Mutating an antibody Fv against an ArnR1-like winged helix-turn-helix protein

The starting design was an antibody Fv modelled across a helix and a neighbouring strand of an ArnR1-like winged helix-turn-helix domain-containing protein from Bacteriophage sp.

Target sequence: MNTIDRKFQIKLLKEMLKVYPHEYVNYPTSSTPISRELLSNLEDLVSRGFIEIRTHEGDEGRIDAIMTNITEEGRKFLATLSD

Starting design: VH: EVQLQQSGPELVKPGASVKISCKTSGYTFTKYTMYWVKQSLGKSLEWIGGNFPLLGTTTYKQFFKGKATLTVDKSSSTAYMELRSLTSEDSAVYYCARYGTAPYVGIDFWGQGTSVTVSS VL: DIVMTQSQKFMSTSVGDRVSVTCKSSQNIENYLAWYQQKPGQSPKALIYSATNRYSGVPDHFTGSGSGTDFTLTISNVQSADLAEYFCQQSDDYPLTFGGGTKLEIK

Here is the predicted structure of the unmutated complex.
């Protein structure tokens, strides 16, 4: 099991909220590659219903962009954290 | 219209391996996590792990990491579970089970089950 | 691992009764709880997600309630078709875990 990091997830959700209702786009770069840590945390967020997700595949089926959108449940979750 | 069609029953000897298929139809295969669940006689349901084909990720319950191998074939919309080094403890019905997406989060469809019997 | 406990393994009832199947988690799982029905010889069928919400096509005499650690599936006006085993399952943390099941028998 790859590590689930709640602080990282909250950071991701906050970034998605900044562009809501538009999709947030993750592009791999040499300095910010799509990591297993990112994928594991995105999967957990999907499983909780906090985000919707789709991908764009480039050559040979490699993921070259991940698009996410925070859901109502994800926004409610973030609201519980504003202390 | 969502269907999860599993391969047929297996009767095998101890030490063998078996590969169970779960062919899906009626939905976009890559958008949903596929879980595998074990149901032994006299025991409850036990989560084995799963694949999220969209992201190419795989998760396992720790106990099953050497016992089970979970794979997917996106071109045929099929999930697979291979069980190795079978013992009588592996005799069970195995299910593939689709995990829903927002807002309907939870296992929403189950395969019909594949009976695996390990006879000594 | 989060332990899910269904303290009643068997429950007997009569058609028309109201029964409650309980499920308790070993830690707070908020509302990350589902209920499944498994009729004899069949695969499980989804009933409830997020502790209280019925899946489409699930009869409204099934009601999920509770949050945190104590959860209940209530079956009102029990029918012969409700003869089944009922399982709760948490999805708050890995590994996902199921309750031991409650077999509902009809006298």
């Amino acid at each position: 099991m790859n590590t689930i990091d709640r602080k990282f997830q909250i950071k991701l959700l906050k970034e998605m909220l900044k562009v809501y209702p538009h999709e947030y786009v993750n592009y791999p770069t040499s300095s910010t590659p799509i990591s297993r840590e990112l994928l594991s945390n995105l999967e957990d967020l999907v499983s909780r219903g906090f985000i919707e997700i789709r991908t764009h595949e480039g050559d040979e089926g490699r993921i070259d962009a991940i698009m996410t959108n925070i859901t109502e449940e994800g926004r409610k979750f973030l609201a519980t954290l504003s202390d | 219209e969502v269907q999860l069609q599993q391969s047929g029953p297996e009767l095998v000897k101890p030490g063998a391996s078996v590969k169970i298929s779960c062919k899906t139809s009626g939905y976009t295969f890559t958008k949903y996590t596929m879980y595998w669940v074990k149901q032994s006689l006299g025991k409850s349901l036990e989560w084995i792990g799963g694949n999220f084909p969209l992201l190419g990720t795989t998760t396992y319950k720790q106990f099953f990491k050497g016992k089970a191998t979970l794979t997917v074939d996106k071109s045929s919309s099929t999930a697979y579970m291979e069980l190795r080094s079978l013992t009588s403890e592996d005799s069970a019905v195995y299910y593939c089970a689709r995990y829903g997406t927002a807002p309907y989060v939870g296992i929403d469809f189950w395969g019909q089950g594949t009976s695996v019997t390990v006879s000594s | 691992d989060i332990v899910m406990t269904q303290s009643q393994k068997f429950m007997s009832t009569s058609v028309g009764d109201r029964v409650s199947v309980t499920c308790k988690s070993s830690q707070n799982i908020e509302n990350y709880l589902a209920w499944y029905q498994q009729k004899p010889g069949q695969s499980p069928k989804a009933l409830i997600y997020s502790a209280t919400n019925r899946y489409s096509g699930v009869p409204d005499h099934f009601t999920g309630s509770g949050s945190g650690t104590d959860f209940t599936l209530t079956i009102s006006n029990v029918q012969s078709a409700d003869l089944a085993e009922y399982f709760c399952q948490q999805s708050d943390d890995y590994p996902l875990t199921f309750g031991g099941g409650t077999k509902l028998e009809i006298k």

Numbering is sequential along each chain, and binder residues are labelled heavy or light. All structures and binding outcomes were computed, not measured.

In CDR-H2, heavy Phe52, Leu54, Leu55 and Thr57 together covered the target's Leu39 and Glu43 on the helix and Ile53 and Thr55 on the strand. Nearby, the framework residue heavy Lys74 formed a salt bridge with target Glu57. In CDR-H3, heavy Tyr99 and Ala102 met target Ser47 and Gly49. Light Tyr32 and Asp92 held target Arg48, the aspartate through a salt bridge and a backbone hydrogen bond, while light Tyr94 rested against target Met1.

The first variant carried heavy p.Val105Leu in CDR-H3, where the valine grazed the target from Val46 to Gly49. Judged against the running best, still the starting design, it conferred diminished predicted binding and was dropped. The leucine lay more firmly against target Arg48 and Gly49, so the contacts do not explain the loss.

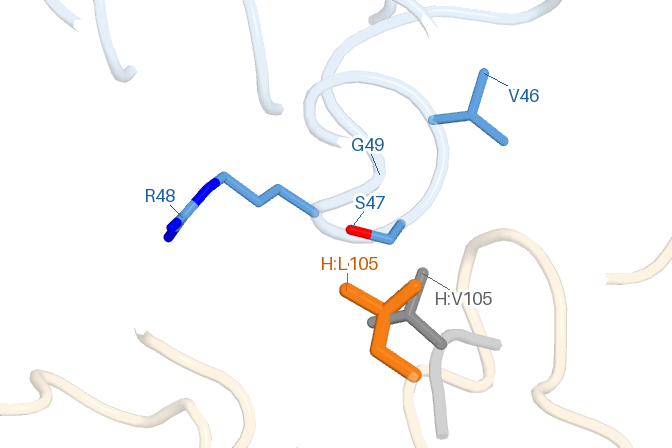
Heavy p.Val105Leu beside target Val46, Ser47, Arg48 and Gly49, with the old side chain gray, the new one orange and the target's residues blue. Dashes in these pictures mark polar contacts in a single prediction; the text counts only contacts that most of the models share.

Heavy p.Tyr99Phe removed the hydroxyl from a CDR-H3 tyrosine that lay against target Ser47 and hydrogen-bonded to its backbone. Introducing it greatly decreased predicted affinity, and it was discarded. The variant could not be placed reliably on the target. Phenylalanine keeps the ring but cannot donate a hydrogen bond, suggesting that the hydroxyl helped seat the loop.

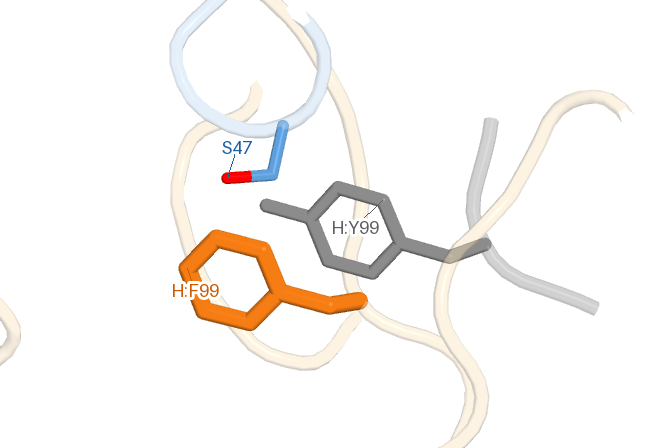
Heavy p.Tyr99Phe beside target Ser47.

Light p.Asp93Ser changed a CDR-L3 residue with no lasting target contact. In the model, this variant seemed to bind about as strongly as the running best, which stayed in place. The serine also stood clear of the target, so the charge here probably mattered little.

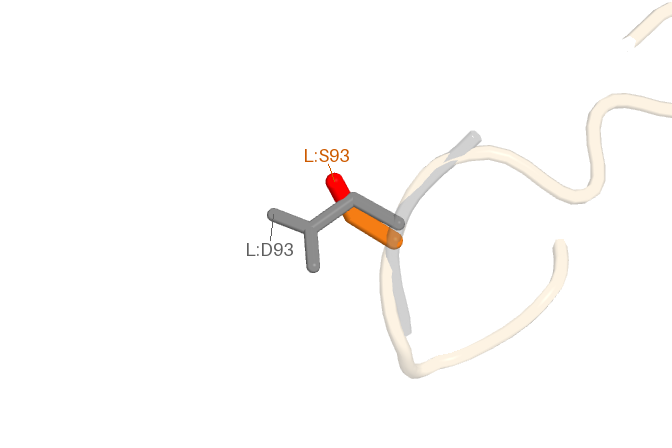
Light p.Asp93Ser, with no target residue close enough to be drawn.

Next came heavy p.Gly106Val with light p.Tyr94Arg. The CDR-H3 glycine had no regular target contact, and the CDR-L3 tyrosine touched target Met1. The pair conferred improved predicted binding and became the running best. Heavy Val106 remained off the target, but light Arg94 formed a salt bridge with target Glu43, a plausible benefit of bringing positive charge to an acidic stretch of helix. Heavy Leu55 and Val105 gained packing against target Leu42 and Arg48, respectively, while the heavy Thr57 and Tyr99 hydrogen bonds and the light Tyr32 contact disappeared. This variant alone could not divide the credit between its mutations.

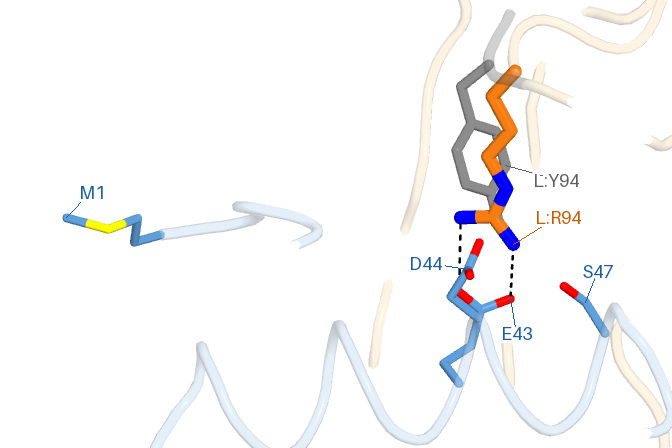
Light p.Tyr94Arg with target Met1, Glu43, Asp44 and Ser47.

Heavy p.Phe52Pro and p.Leu54Arg were combined in CDR-H2. The phenylalanine now spanned target Glu43, Val46 and Ile53, and the leucine followed the strand from Ile53 to Thr55. Introducing both sharply decreased predicted affinity, and neither was kept. Heavy Pro52 retained only Glu43, while heavy Arg54 paired with that glutamate and touched Ile53. The new salt bridge apparently could not offset the lost packing, though either mutation might have been responsible.

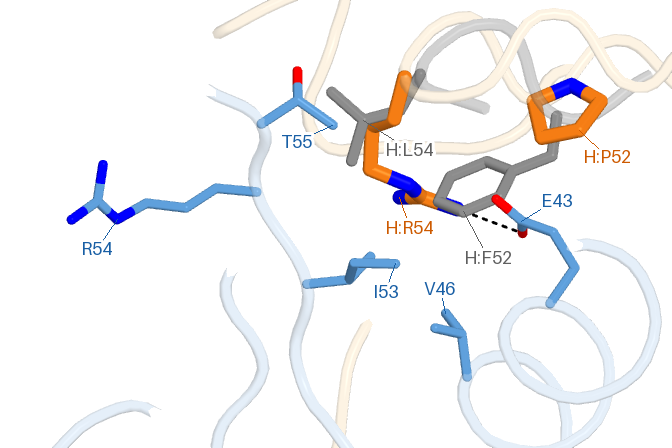
Heavy p.Phe52Pro and p.Leu54Arg with target Glu43, Val46, Ile53, Arg54 and Thr55.

Heavy p.Tyr35Gln replaced a CDR-H1 ring that brushed target Glu43 and Ser47. This variant seemed, by prediction, to bind less strongly than the running best and was set aside. The glutamine made no sustained target contact, although heavy Thr57 recovered its hydrogen bond to Glu43. The ring may have filled space at the interface or supported nearby loops.

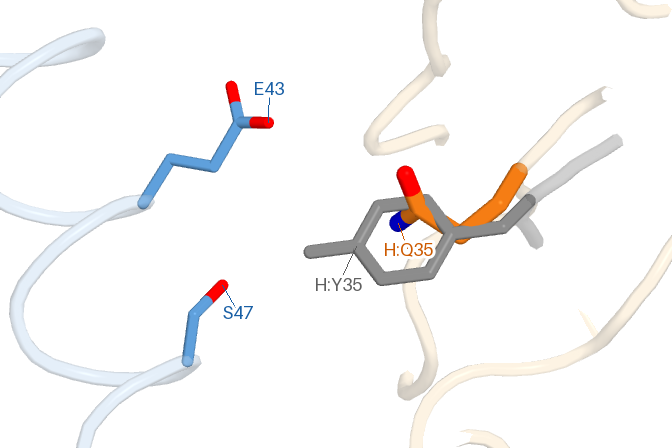
Heavy p.Tyr35Gln near target Glu43 and Ser47.

Heavy p.Phe52Tyr came with heavy p.Leu55Met. The phenylalanine covered target Glu43, Val46 and Ile53, and the leucine touched Leu39, Leu42, Glu43 and Ile53. Against the running best, the pair conferred greatly diminished predicted binding and was rejected. Heavy Tyr52 kept only Glu43, and heavy Met55 only Leu39 and Ile53. An added hydroxyl, a longer flexible chain, or both may have spoiled the fit to this largely hydrophobic patch.

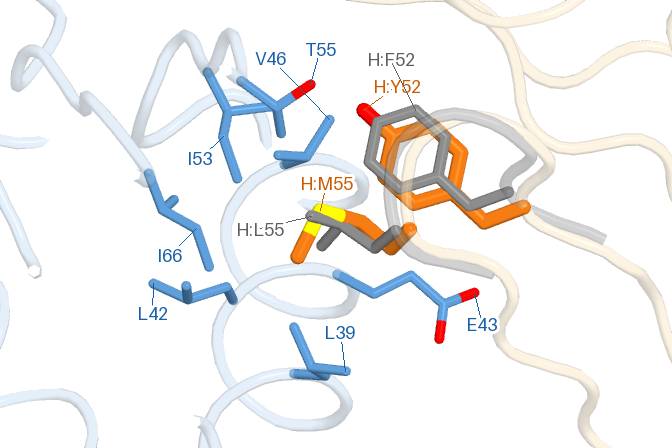
Heavy p.Phe52Tyr and p.Leu55Met with target Leu39, Leu42, Glu43, Val46 and Ile53.

Heavy p.Tyr35Leu returned to the tyrosine that skimmed target Glu43 and Ser47. Introducing it decreased predicted affinity, so the tyrosine stayed. Like glutamine, leucine fell out of contact with the target. With both a polar and a nonpolar replacement faring worse, the ring's size or shape probably mattered.

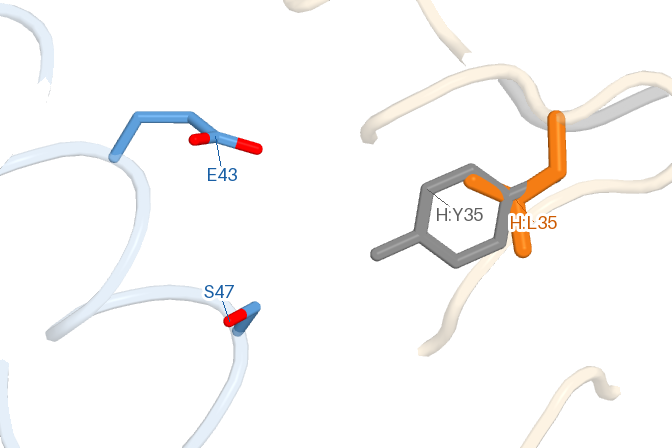
Heavy p.Tyr35Leu near target Glu43 and Ser47.

Light p.Arg94Phe replaced the arginine paired with target Glu43. The modelled variant seemed to bind less strongly than the running best, and the arginine was retained. The phenylalanine only brushed target Asp44. Because heavy Val106 was present on both sides of this comparison, the result supported a contribution from the arginine itself, probably through its charge.

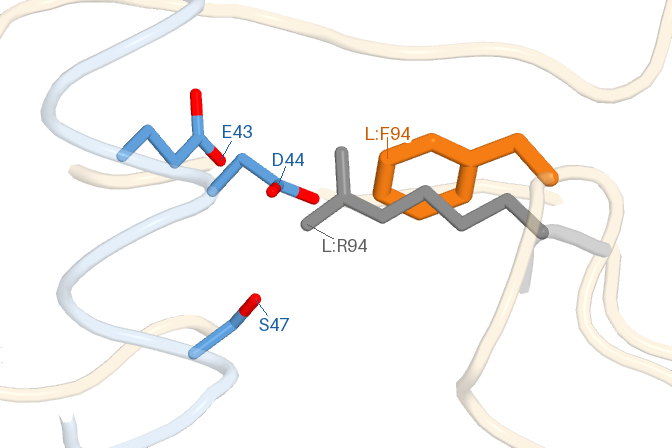
Light p.Arg94Phe with target Glu43, Asp44 and Ser47.

Light p.Leu96Phe enlarged a CDR-L3 residue that had no persistent target contact. It conferred improved predicted binding over the running best and was carried forward. The ring only grazed target Ser47, but the heavy Thr57 and Tyr99 hydrogen bonds returned, as did light Tyr32's contact with target Arg48, while heavy Leu55 left target Leu42. The benefit may have been indirect, with the extra bulk settling neighbouring loops.

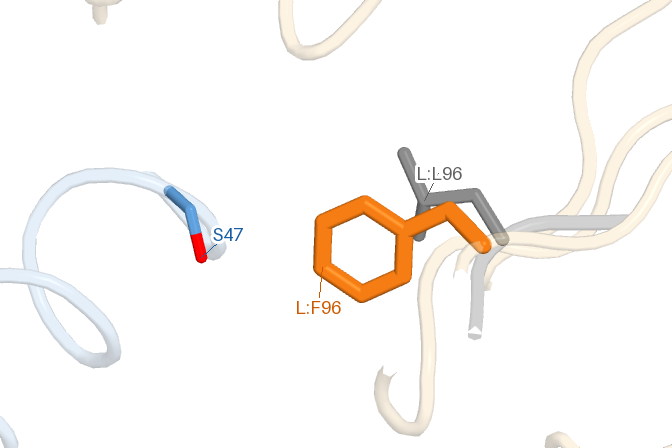
Light p.Leu96Phe near target Ser47.

Heavy p.Thr33Ile altered a CDR-H1 threonine in glancing contact with target Glu43. Introducing it increased predicted affinity, making this the running best. The isoleucine nestled against both Glu43 and Ser47, a helical turn apart. Even polar residues offer carbon atoms for packing, and the larger nonpolar side chain probably filled a gap over them.

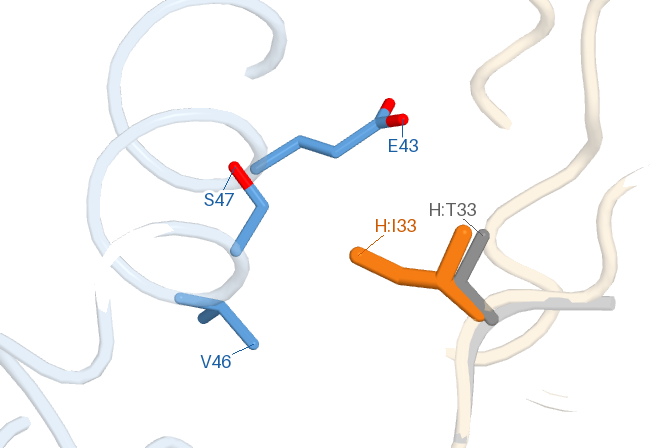
Heavy p.Thr33Ile with target Glu43, Val46 and Ser47.

Heavy p.Phe52Leu changed, by itself, the ring spanning target Glu43, Val46 and Ile53. The variant was predicted to bind less strongly than the running best and was not adopted. The leucine kept Glu43 and Val46 but lost Ile53, although heavy Leu55 regained target Leu42. Hydrophobicity alone was apparently insufficient, since the smaller side chain no longer linked helix to strand.

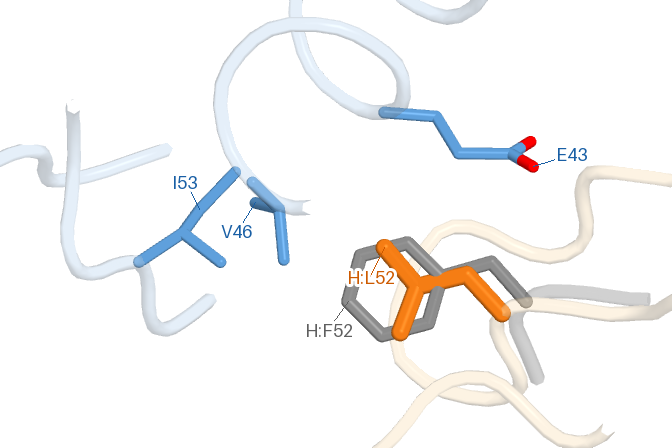
Heavy p.Phe52Leu with target Glu43, Val46 and Ile53.

Light p.Ser91Val and p.Phe96Tyr changed CDR-L3 residues that, in the current model, had no consistent target contact. Together they conferred essentially no change in predicted binding and were left out. Light Val91 stayed clear, and light Tyr96 brushed target Asp44 and Ser47. Light Arg94 lost a salt bridge it had by then acquired with Asp44, so small gains and losses may have cancelled.

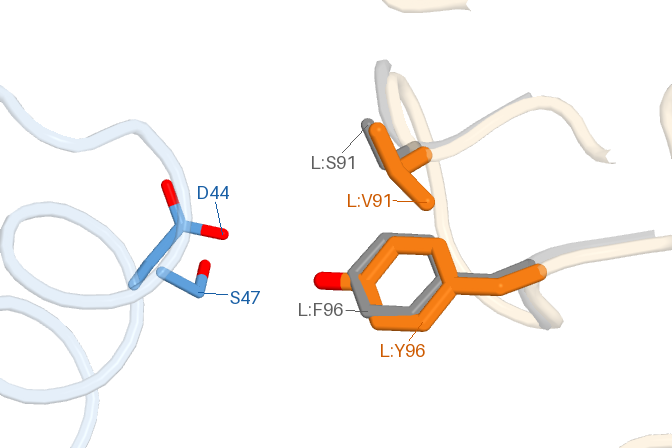
Light p.Ser91Val and p.Phe96Tyr near target Asp44 and Ser47.

Heavy p.Ile33Leu swapped the isoleucine over target Glu43 and Ser47 for its isomer. Introducing it left predicted affinity about unchanged, and isoleucine remained. Leucine covered the same residues, though heavy Leu55 slipped off Glu43. Nonpolar bulk seemed to count for more here than the position of the branch.

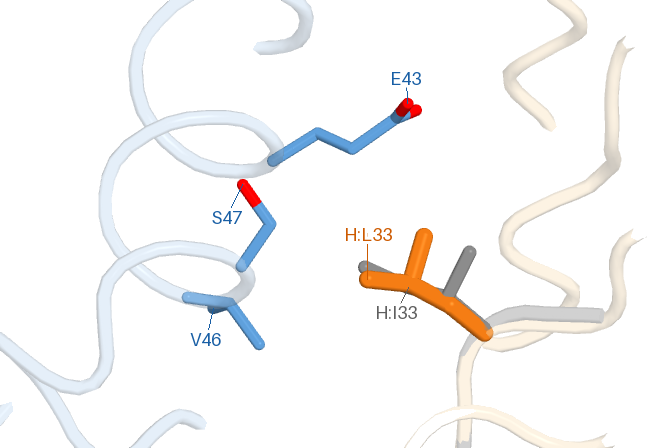
Heavy p.Ile33Leu with target Glu43, Val46 and Ser47.

Heavy p.Phe52Arg put a positive charge in place of the ring against target Glu43, Val46 and Ile53. This variant seemed in the prediction to bind far less strongly than the running best and was discarded. No dependable binding geometry emerged. Despite the nearby glutamate, a flexible, charged side chain probably suited the valine and isoleucine poorly.

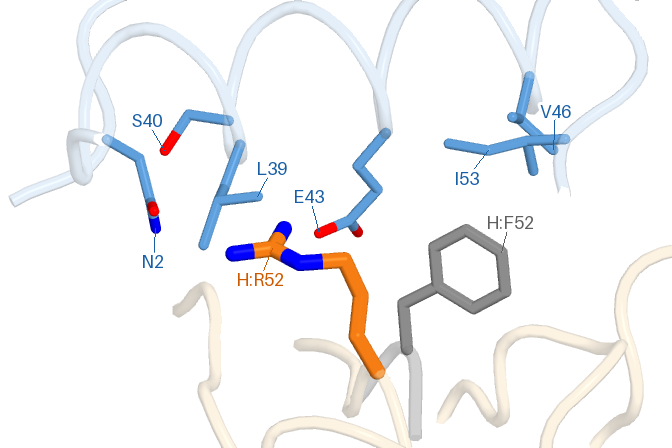
Heavy p.Phe52Arg, laid onto the earlier design's pose, with target Leu39, Glu43, Val46 and Ile53.

Heavy p.Leu54Val shortened the side chain lying along target Ile53, Arg54 and Thr55. Judged against the running best, it conferred no real change in predicted binding, and leucine was kept. The valine lost Ile53 but held the others and added a backbone hydrogen bond to Thr55, while heavy Ala102 reached target Thr71. These gains may have balanced the loss.

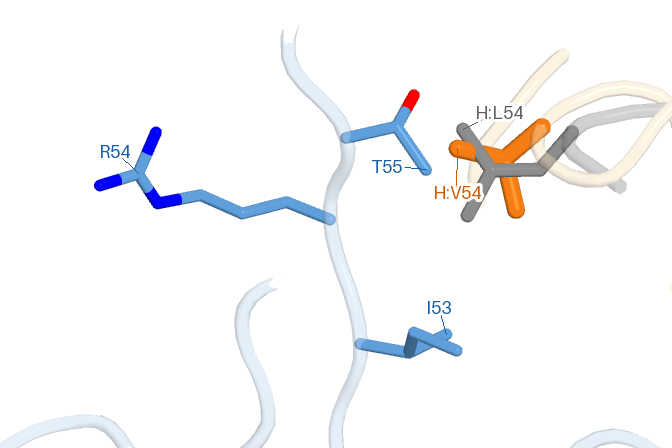
Heavy p.Leu54Val with target Ile53, Arg54 and Thr55.

Heavy p.Thr57Tyr was paired with light p.Tyr32Glu. The CDR-H2 threonine touched target Leu39 and hydrogen-bonded to Glu43, while the CDR-L1 tyrosine lay against target Arg48. Introducing both greatly decreased predicted affinity, and they were dropped. Heavy Tyr57 spread over Leu39, Ser40 and Glu43 without the hydrogen bond, and light Glu32 hardly reached Arg48 despite its opposite charge. Either loss could have caused the decline.

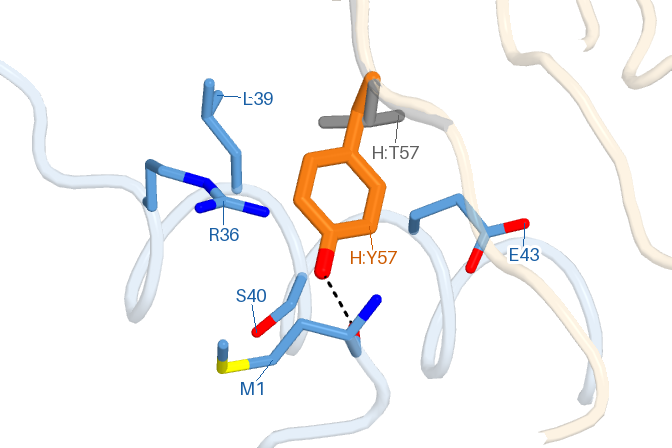
Heavy p.Thr57Tyr with target Leu39, Ser40 and Glu43.

The best design overall carried heavy p.Thr33Ile and p.Gly106Val with light p.Tyr94Arg and p.Leu96Phe. It was predicted to bind far better than the starting design, with a confidently modelled interface.

Final design: VH: EVQLQQSGPELVKPGASVKISCKTSGYTFTKYIMYWVKQSLGKSLEWIGGNFPLLGTTTYKQFFKGKATLTVDKSSSTAYMELRSLTSEDSAVYYCARYGTAPYVVIDFWGQGTSVTVSS VL: DIVMTQSQKFMSTSVGDRVSVTCKSSQNIENYLAWYQQKPGQSPKALIYSATNRYSGVPDHFTGSGSGTDFTLTISNVQSADLAEYFCQQSDDRPFTFGGGTKLEIK

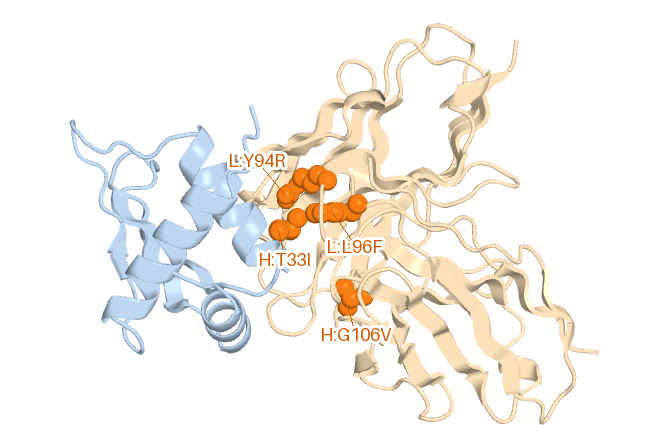
The whole final complex, with the target pale blue, the binder pale orange and side chains that differ from the start as orange spheres.

For this target, the predictions favored hydrophobic cover between helix and strand, with phenylalanine at heavy 52, leucine or valine at heavy 54, and isoleucine or leucine at heavy 33. They favored tyrosine at heavy 99 and 35, valine over leucine at heavy 105, arginine at light 94 facing target Glu43 and Asp44, and an aromatic ring at light 96. Heavy Leu55, heavy Thr57 and light Tyr32 also carried the interface but were changed only in pairs, while the salt bridges from heavy Lys74 and light Asp92 went untested, and heavy Val106 was never isolated. The predictions argued against shrinking or charging heavy 52, removing the heavy Tyr99 hydroxyl, and giving up close packing merely to bring an opposite charge near the target.